# Tuning a nanobody against Cmr5

The target was Cmr5 from Thermosphaera aggregans, a protein associated with type III-B CRISPR systems, and the binder was a 112-residue nanobody.

Target sequence: MKSLVDKYEETLSQAKIAAGYIGVDDNRVMVFLKGLDKLLEESVFLTLNPDKFSKKYLTSDLGRFVRAYYSYLKIIGIPYLIELLEELLKKLENSTCKDCVDKTRSLITSFNQLLGTLRSREELP

Starting nanobody: EVQLVESGGGLVQAGGSLRLSCVASGITISENQMAWYRQPPGNERDWVATILAEYTFYADSVKGRFTVSRDNAKNTLYLQMNSLEPEDTATYYCWDNRGNIWGQGTLVTVSS

A model of the two together, with the target as the first chain:
Amino acid sequence: MKSLVDKYEETLSQAKIAAGYIGVDDNRVMVFLKGLDKLLEESVFLTLNPDKFSKKYLTSDLGRFVRAYYSYLKIIGIPYLIELLEELLKKLENSTCKDCVDKTRSLITSFNQLLGTLRSREELP
Amino acid sequence: EVQLVESGGGLVQAGGSLRLSCVASGITISENQMAWYRQPPGNERDWVATILAEYTFYADSVKGRFTVSRDNAKNTLYLQMNSLEPEDTATYYCWDNRGNIWGQGTLVTVSS
Repeated sequence: MKSLVDKYEETLSQAKIAAGYIGVDDNRVMVFLKGLDKLLEESVFLTLNPDKFSKKYLTSDLGRFVRAYYSYLKIIGIPYLIELLEELLKKLENSTCKDCVDKTRSLITSFNQLLGTLRSREELP
Repeated sequence: EVQLVESGGGLVQAGGSLRLSCVASGITISENQMAWYRQPPGNERDWVATILAEYTFYADSVKGRFTVSRDNAKNTLYLQMNSLEPEDTATYYCWDNRGNIWGQGTLVTVSS
């Protein structure tokens, strides 16, 4: 089973590959972008139920795992993904794939809002 | 100085519909992750639905029956609740990610 960290790292690599298909095979760019829907969903579920972090949960193996994911996503995973998506968007705006442009913009906005949620959770690093 | 004010709760028979509203001030709701939560009597607060940008996500128990949306001109978040069941009885709260702010809640009672 792949960890959320592994999924983010694979996604960052896939973004570079997708960028090479701009104007060559726009369907491959869209496949990459649609794959981010699932990553976004999994990341959003980590932000649910902010009031449910009990002392018992926070000291458990699962709680330690969740805290590590929060920290990674907040500091590394999401900021870098947004940076790569913004670079991709610049290249896409010179292409004919308007759906790719619209989807990339929507994803950037979504991940930025998610990052805001993670940064508001001071009780989890 | 962020405020969220929920309304639209009430008594409804099973199978009925209600639309909840959450009017926000001090924030622009289109810029934030927003959510609906509910707290059944005597129970913990549970997640219902989330909206961020143009994405929406739903708890399995409400999927297909509830729809979250927003009207940016009115700075208002909505929860359309259809096919209501007694298990949907709860106080419903809206939530703003930026300030981690909750409203006062609006009570929904679904009778059989």

The site was largely helical, with one stretch running from target D37 to F53 and another from K103 to R121. Residues are numbered sequentially along each chain, not by an antibody scheme. Every complex was modelled, so structures and binding outcomes alike are predictions, not measurements.

Each round applied swaps to the incumbent, the best design so far. Swapped residues always belong to the binder, and the residues they touch belong to the target.

## 1. N32Y

N32, in CDR1, only grazed target Q113. With N32Y in place, predicted binding stayed about level, and the incumbent was kept. Tyrosine also just grazed Q113, so its ring apparently found nothing useful to rest against.

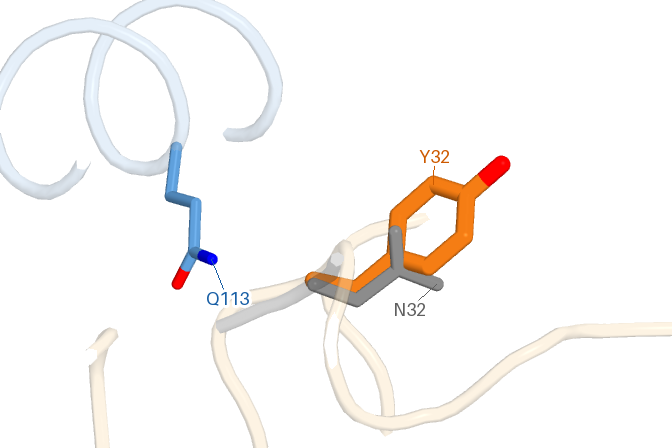
N32Y beside target Q113, with the old side chain in gray, the new one in orange and target residues in blue. Dashes in these pictures mark polar contacts in a single prediction; only those that persist from model to model count as bonds in the text.

## 2. N32L, R98S and N100Y

All three residues were peripheral: N32 brushed target Q113, while R98 and N100 in CDR3 brushed S120 and P50, respectively. In this variant, the predicted bond with the target was weaker than in the incumbent, which stayed.

L32 and S98 remained marginal, but Y100 hydrogen-bonded to R121 and lay against it. Elsewhere, binder L52 gained contact with L40 and binder Y55 lost contact with L107. That loss may have outweighed the gains, though no single swap could be blamed.

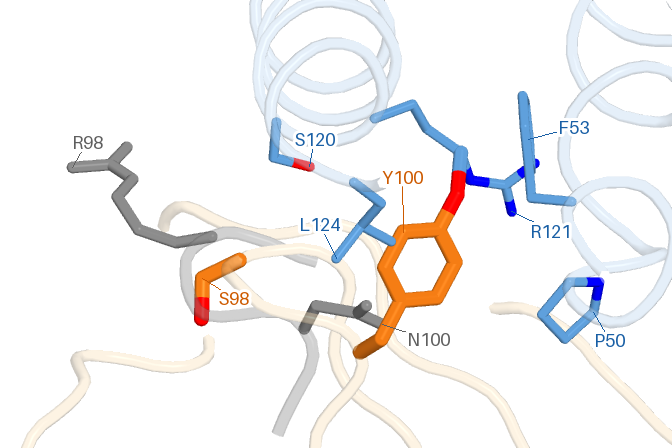
R98S and N100Y with target P50, F53, S120, R121 and L124.

## 3. Q33H, L52M and R98P

Q33 in CDR1 hydrogen-bonded to target T47 and T117, L52 in CDR2 nestled against S110, Q113 and L114, and R98 skimmed S120. Taken as a whole, this variant was predicted to bind far less tightly than the incumbent and was dropped.

It had no reliable placement on the target. Histidine may have missed glutamine's hydrogen bonds, methionine may have fitted loosely, or proline may have bent CDR3.

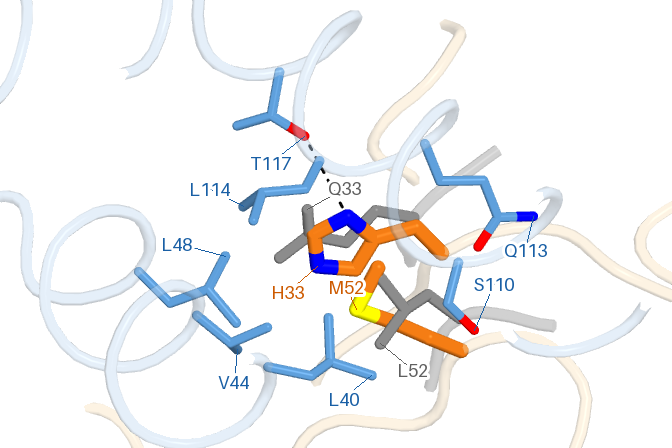
L52M and Q33H with target V44, L48, S110, Q113, L114 and T117.

## 4. S30T, Y55M and N97T

The backbone of S30 in CDR1 hydrogen-bonded to target Q113. Y55 in CDR2 hydrogen-bonded to D37 and K103 and lay against D37, L40, L107 and S110. N97 in CDR3 bonded to T117 and, through its backbone, S120. Once these swaps were introduced, the nanobody became a far weaker predicted binder, and they were discarded.

No dependable complex emerged. Methionine lacks tyrosine's ring and hydroxyl, a plausible cause, but the other swaps could have contributed.

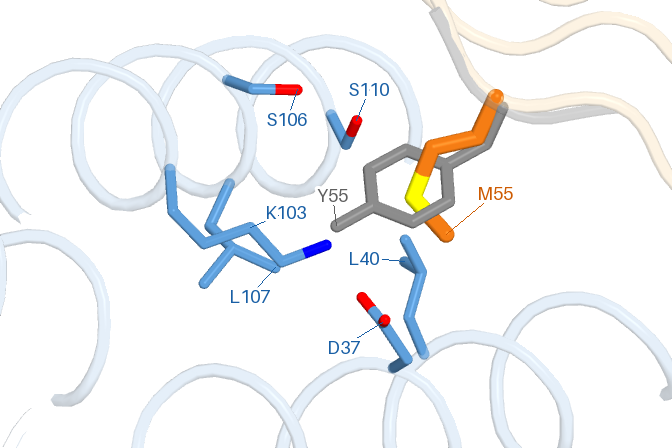
Y55M with target D37, L40, K103, S106, L107 and S110.

## 5. T50R

T50, at the start of CDR2, lightly touched target V44 and L48. With T50R in place, predicted binding fell steeply, and threonine stayed.

The binding mode became uncertain. A long, charged side chain probably had neither room nor a partner beside these hydrophobic residues. Light contact did not mean the position was free to change.

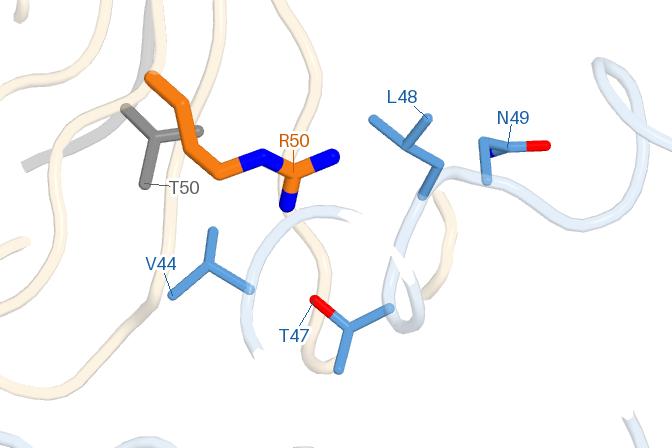
T50R with target V44, T47, L48 and N49.

## 6. Y55E

Y55 reached target D37 and K103 with its hydroxyl while covering L40 and L107. In the Y55E variant, the predicted bond with the target was far weaker than in the incumbent, so the swap was rejected.

No convincing pose remained. Glutamate could in principle pair with K103, but it would probably repel D37 and cover the leucines poorly.

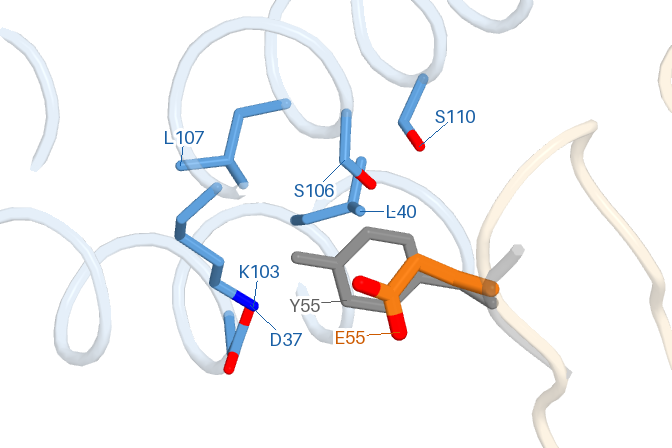
Y55E with target D37, L40, K103, S106, L107 and S110.

## 7. L52F, A53D and R98K

L52 rested on target S110, Q113 and L114. Its CDR2 neighbor A53 sat against T109 and S110, with a backbone hydrogen bond to Q113, while R98 grazed S120. Taken together, these swaps were predicted to bind far less tightly, and the incumbent stood.

The variant could not be placed with confidence. A larger ring and a charged group may have crowded a turn lying close against the target helix.

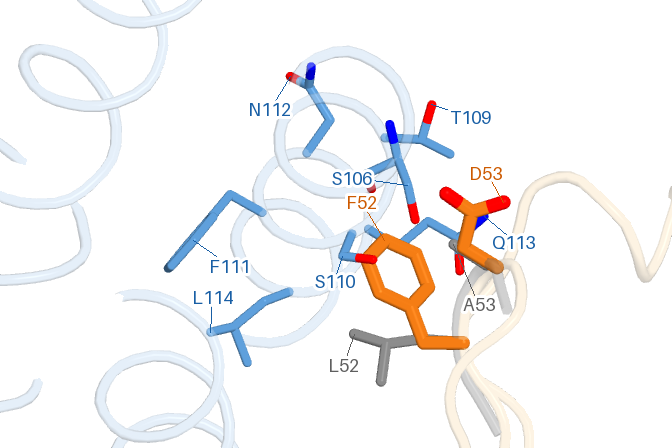
L52F and A53D, laid onto the earlier design's pose, with target S106, T109, S110, Q113 and L114.

## 8. T50H, Y55F and F57R

Within CDR2, T50 skimmed target V44 and L48, Y55 bridged D37 and K103, and F57 lay across L40, E41 and V44. Once these swaps were introduced, the nanobody became a far weaker predicted binder, and none was kept.

The pose was unreliable. Phenylalanine at 55 could not make the hydroxyl's bonds, and arginine at 57 brought charge to a partly hydrophobic patch. With three swaps at once, the hydroxyl's own worth remained unknown.

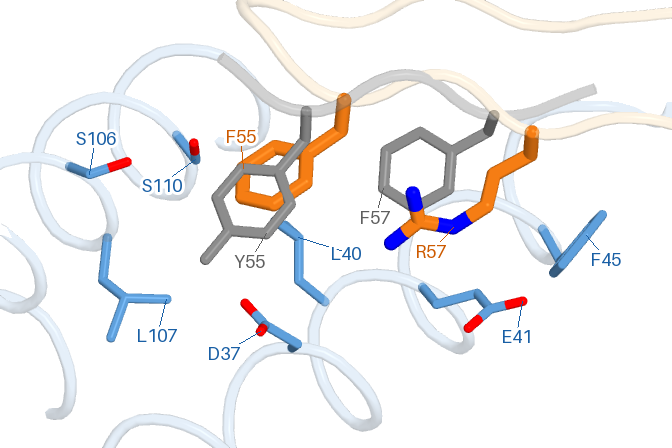
Y55F and F57R with target D37, L40, E41, F45, L107 and S110.

## 9. Y55W

Y55 lay between the two stretches of the site, touching target D37 and L40 on one side and K103, L107 and S110 on the other. With Y55W in place, predicted binding fell sharply, and tyrosine stayed.

No trustworthy complex was obtained. Aromatic character was apparently not enough: tryptophan is bulkier and holds its hydrogen-bond donor in a different place.

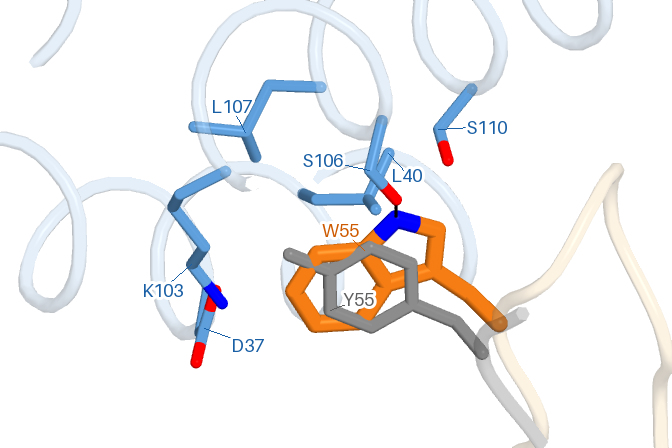
Y55W with target D37, L40, K103, S106, L107 and S110.

## 10. N32R, A53M and E54D

N32 brushed target Q113, A53 sat against T109 and S110, and E54 in CDR2 touched and hydrogen-bonded to S106. In this variant, the predicted bond with the target was far weaker, leaving the incumbent unchanged.

Its placement was unresolved. Methionine may have overfilled alanine's space, and the shorter aspartate may have fallen short of S106. Arginine's part was unknown.

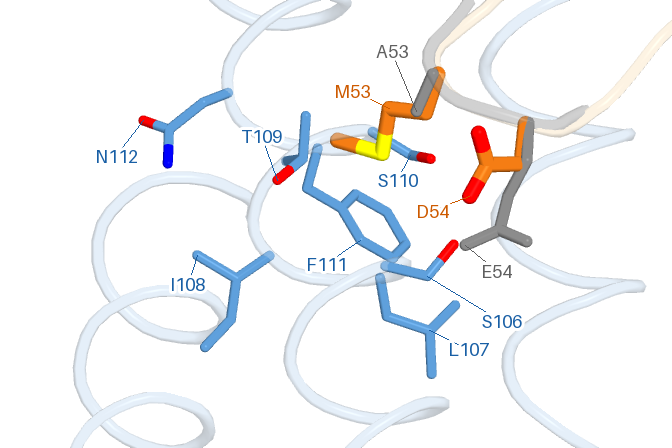
A53M and E54D, laid onto the earlier design's pose, with target S106, L107, T109 and S110.

## 11. S30E, E31S and F57N

In CDR1, S30 bonded to target Q113 through its backbone and E31 just reached the same residue. F57 covered L40, E41 and V44. Taken as a whole, the variant was predicted to bind far less tightly and was set aside.

It found no credible pose. Small, polar asparagine would probably leave L40 and V44 uncovered, although the CDR1 swaps may also have mattered.

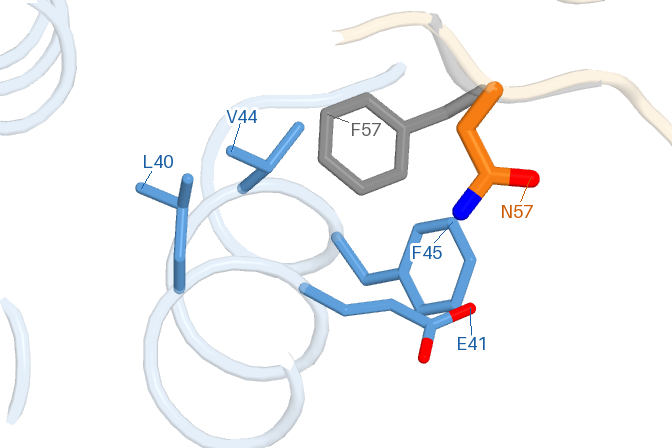
F57N, laid onto the earlier design's pose, with target L40, E41, V44 and F45.

## 12. Y55L

Y55 combined hydrophobic contact at target L40 and L107 with hydrogen bonds to D37 and K103. Once Y55L was introduced, the nanobody became a far weaker predicted binder, and the incumbent remained.

The pose was again uncertain. Leucine is hydrophobic but shorter, with no polar tip. Along with the other substitutions here, this suggested that the position needed tyrosine's particular combination of shape and hydrogen bonding.

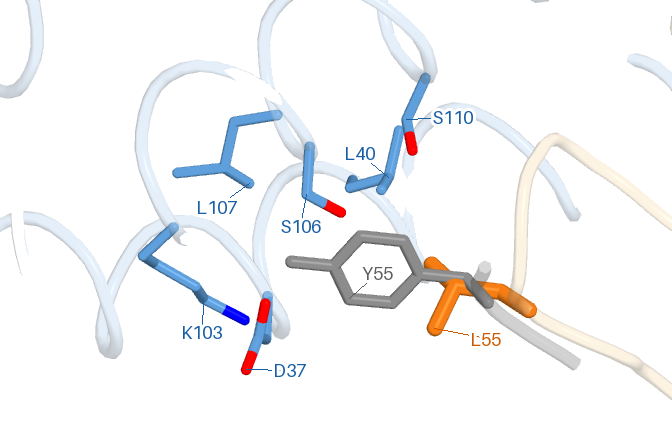
Y55L with target D37, L40, K103, S106, L107 and S110.

## 13. T50W, W95Y and N97L

T50 grazed target V44 and L48. In CDR3, W95 leaned on R121, and N97 hydrogen-bonded to T117 and, through its backbone, S120. With these swaps in place, predicted binding fell steeply, and all were dropped.

No reliable arrangement emerged. Tryptophan at 50 may have been too large, as arginine and histidine may have been, and leucine at 97 could offer no side-chain hydrogen bond.

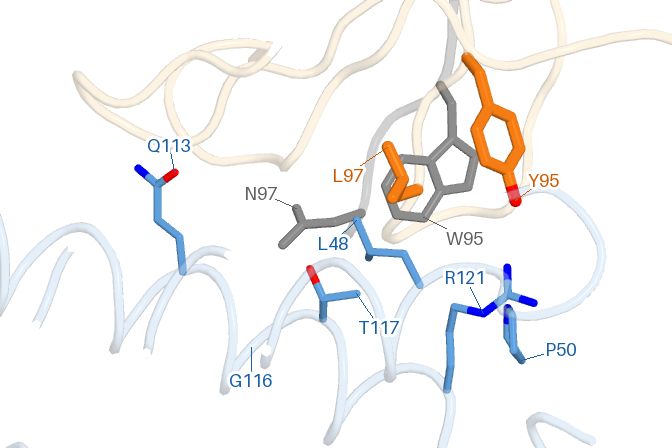
N97L and W95Y with target L48, P50, Q113, G116, T117 and R121.

## 14. L52I, A53G and R98Q

L52 rested on target S110, Q113 and L114, A53 touched T109 and S110 and bonded to Q113, and R98 skimmed S120. In this variant, the predicted bond with the target was stronger than in the incumbent. It became the new incumbent, carrying all three swaps forward.

I52 kept leucine's contacts, reached V44 and added a backbone hydrogen bond to S110. G53 gave up alanine's packing but kept the backbone bond to Q113, while Q98 still only skimmed S120. Binder R70 gained a hydrogen bond to Q113, and binder E54 lost its packing against S106. Isoleucine's branching and glycine's small size may have let CDR2 settle better against the helix, but no swap was tested alone.

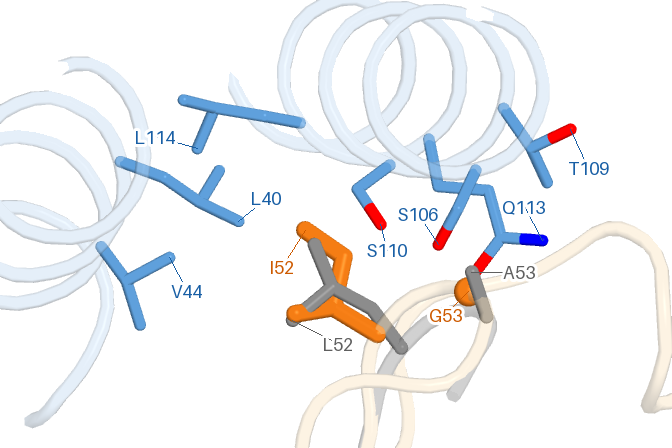
L52I and A53G with target V44, T109, S110, Q113 and L114.

## 15. S30N, F57L and N97Y

The S30 backbone bonded to target Q113, and F57 covered L40, E41 and V44. N97 now hydrogen-bonded to the Q113 backbone as well as to T117 and S120. Taken together, the swaps were predicted to bind far less tightly than the new incumbent and were discarded.

The complex was poorly defined. Tyrosine may have been too bulky for asparagine's polar niche, and leucine may have covered less than phenylalanine's flat ring.

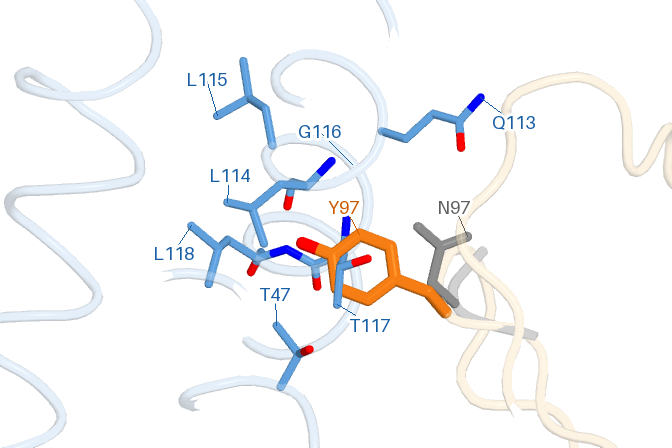
N97Y, laid onto the earlier design's pose, with target T47, Q113, L114, G116 and T117.

## 16. N32F, I52R and G99S

N32 brushed target Q113, and G99 in CDR3 brushed S120. I52 was tucked against V44, S110, Q113 and L114. Once these swaps were introduced, the nanobody became a far weaker predicted binder, and the incumbent held.

It had no dependable pose. Burying arginine's charge beside V44 and L114 was a likely cost, though it could not be separated from the other changes.

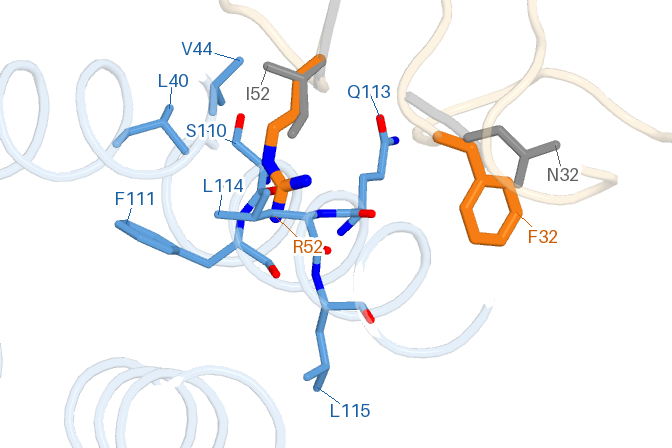
I52R and N32F, laid onto the earlier design's pose, with target V44, S110, Q113 and L114.

## 17. N32H

N32 still made only glancing contact with target Q113. With N32H in place, predicted binding rose greatly, and this variant became the incumbent.

H32 itself only grazed Q113, and the contacts changed elsewhere. Binder N97 gained hydrogen bonds to R121 and the T47 backbone while losing those to T117 and S120, and binder R70 lost its bond to Q113. Histidine may have repositioned nearby CDR3 in a way that tyrosine did not, but its direct contacts did not explain the gain.

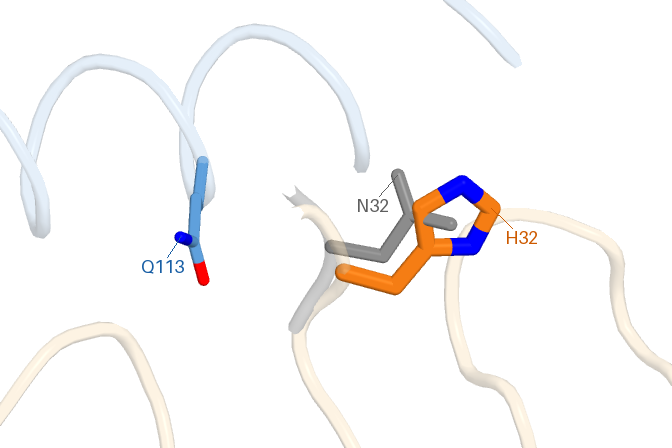
N32H beside target Q113.

## 18. Q33A, W95Y and N100Y

In the incumbent, Q33 hydrogen-bonded to target T47 and T117, W95 rested on P50, and N100 skimmed R121. In this variant, the predicted bond with the target was far weaker, so it was rejected.

A33 merely grazed L48, Q113 and T117, and Y95 kept no steady contact. Y100 hydrogen-bonded to R121 and lay against R121 and L124. However, binder N97 lost its bond to T47 and its packing on T117, and binder Q98 lost its backbone bond to R121. As in round 2, new contacts at the rim apparently failed to make up for central losses.

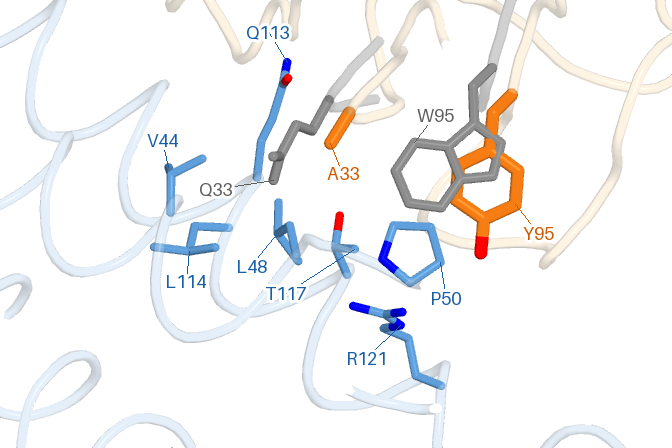
Q33A and W95Y with target L48, P50, Q113, T117 and R121.

## What this target wants

The best design came from round 17 and carried N32H, L52I, A53G and R98Q. It was predicted to bind far better than the starting nanobody, with a confidently modelled interface.

Final nanobody: EVQLVESGGGLVQAGGSLRLSCVASGITISEHQMAWYRQPPGNERDWVATIIGEYTFYADSVKGRFTVSRDNAKNTLYLQMNSLEPEDTATYYCWDNQGNIWGQGTLVTVSS

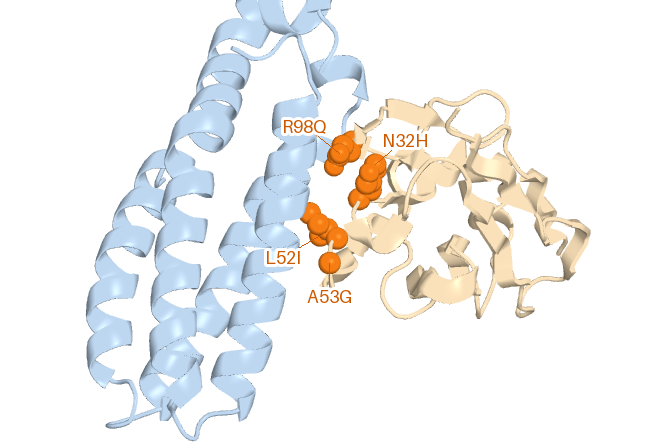
The final complex, with the target in pale blue, the binder in pale orange and side chains that differ from the start as orange spheres.

In CDR2, the predictions favored tyrosine at 55, covering target L40 and L107 while bonding to D37 and K103. They favored a branched hydrophobic residue at 52 against V44 and L114, paired with glycine at 53. Binder F57 supplied a flat ring over L40 and V44, and binder E54 bonded to S106.

Toward the other end of the site, the predictions favored amide side chains. Binder Q33 bonded to target T47 and T117, N97 to T47 and R121, and Q98 lay against G116 and T117. Histidine at 32 gave the only gain traceable to one swap, probably indirectly. Among the binder's other aromatics, W47 covered target F45 and L48, while Y37, W95 and W102 rested on target P50.

The predictions argued most directly against replacing binder Y55 or putting arginine at 50. Less certainly, because the swaps came in groups, they disfavored bulk or charge at 52 and 53, losing the ring at 57 or the amides at 33 and 97, and trading central contacts for new ones at the rim.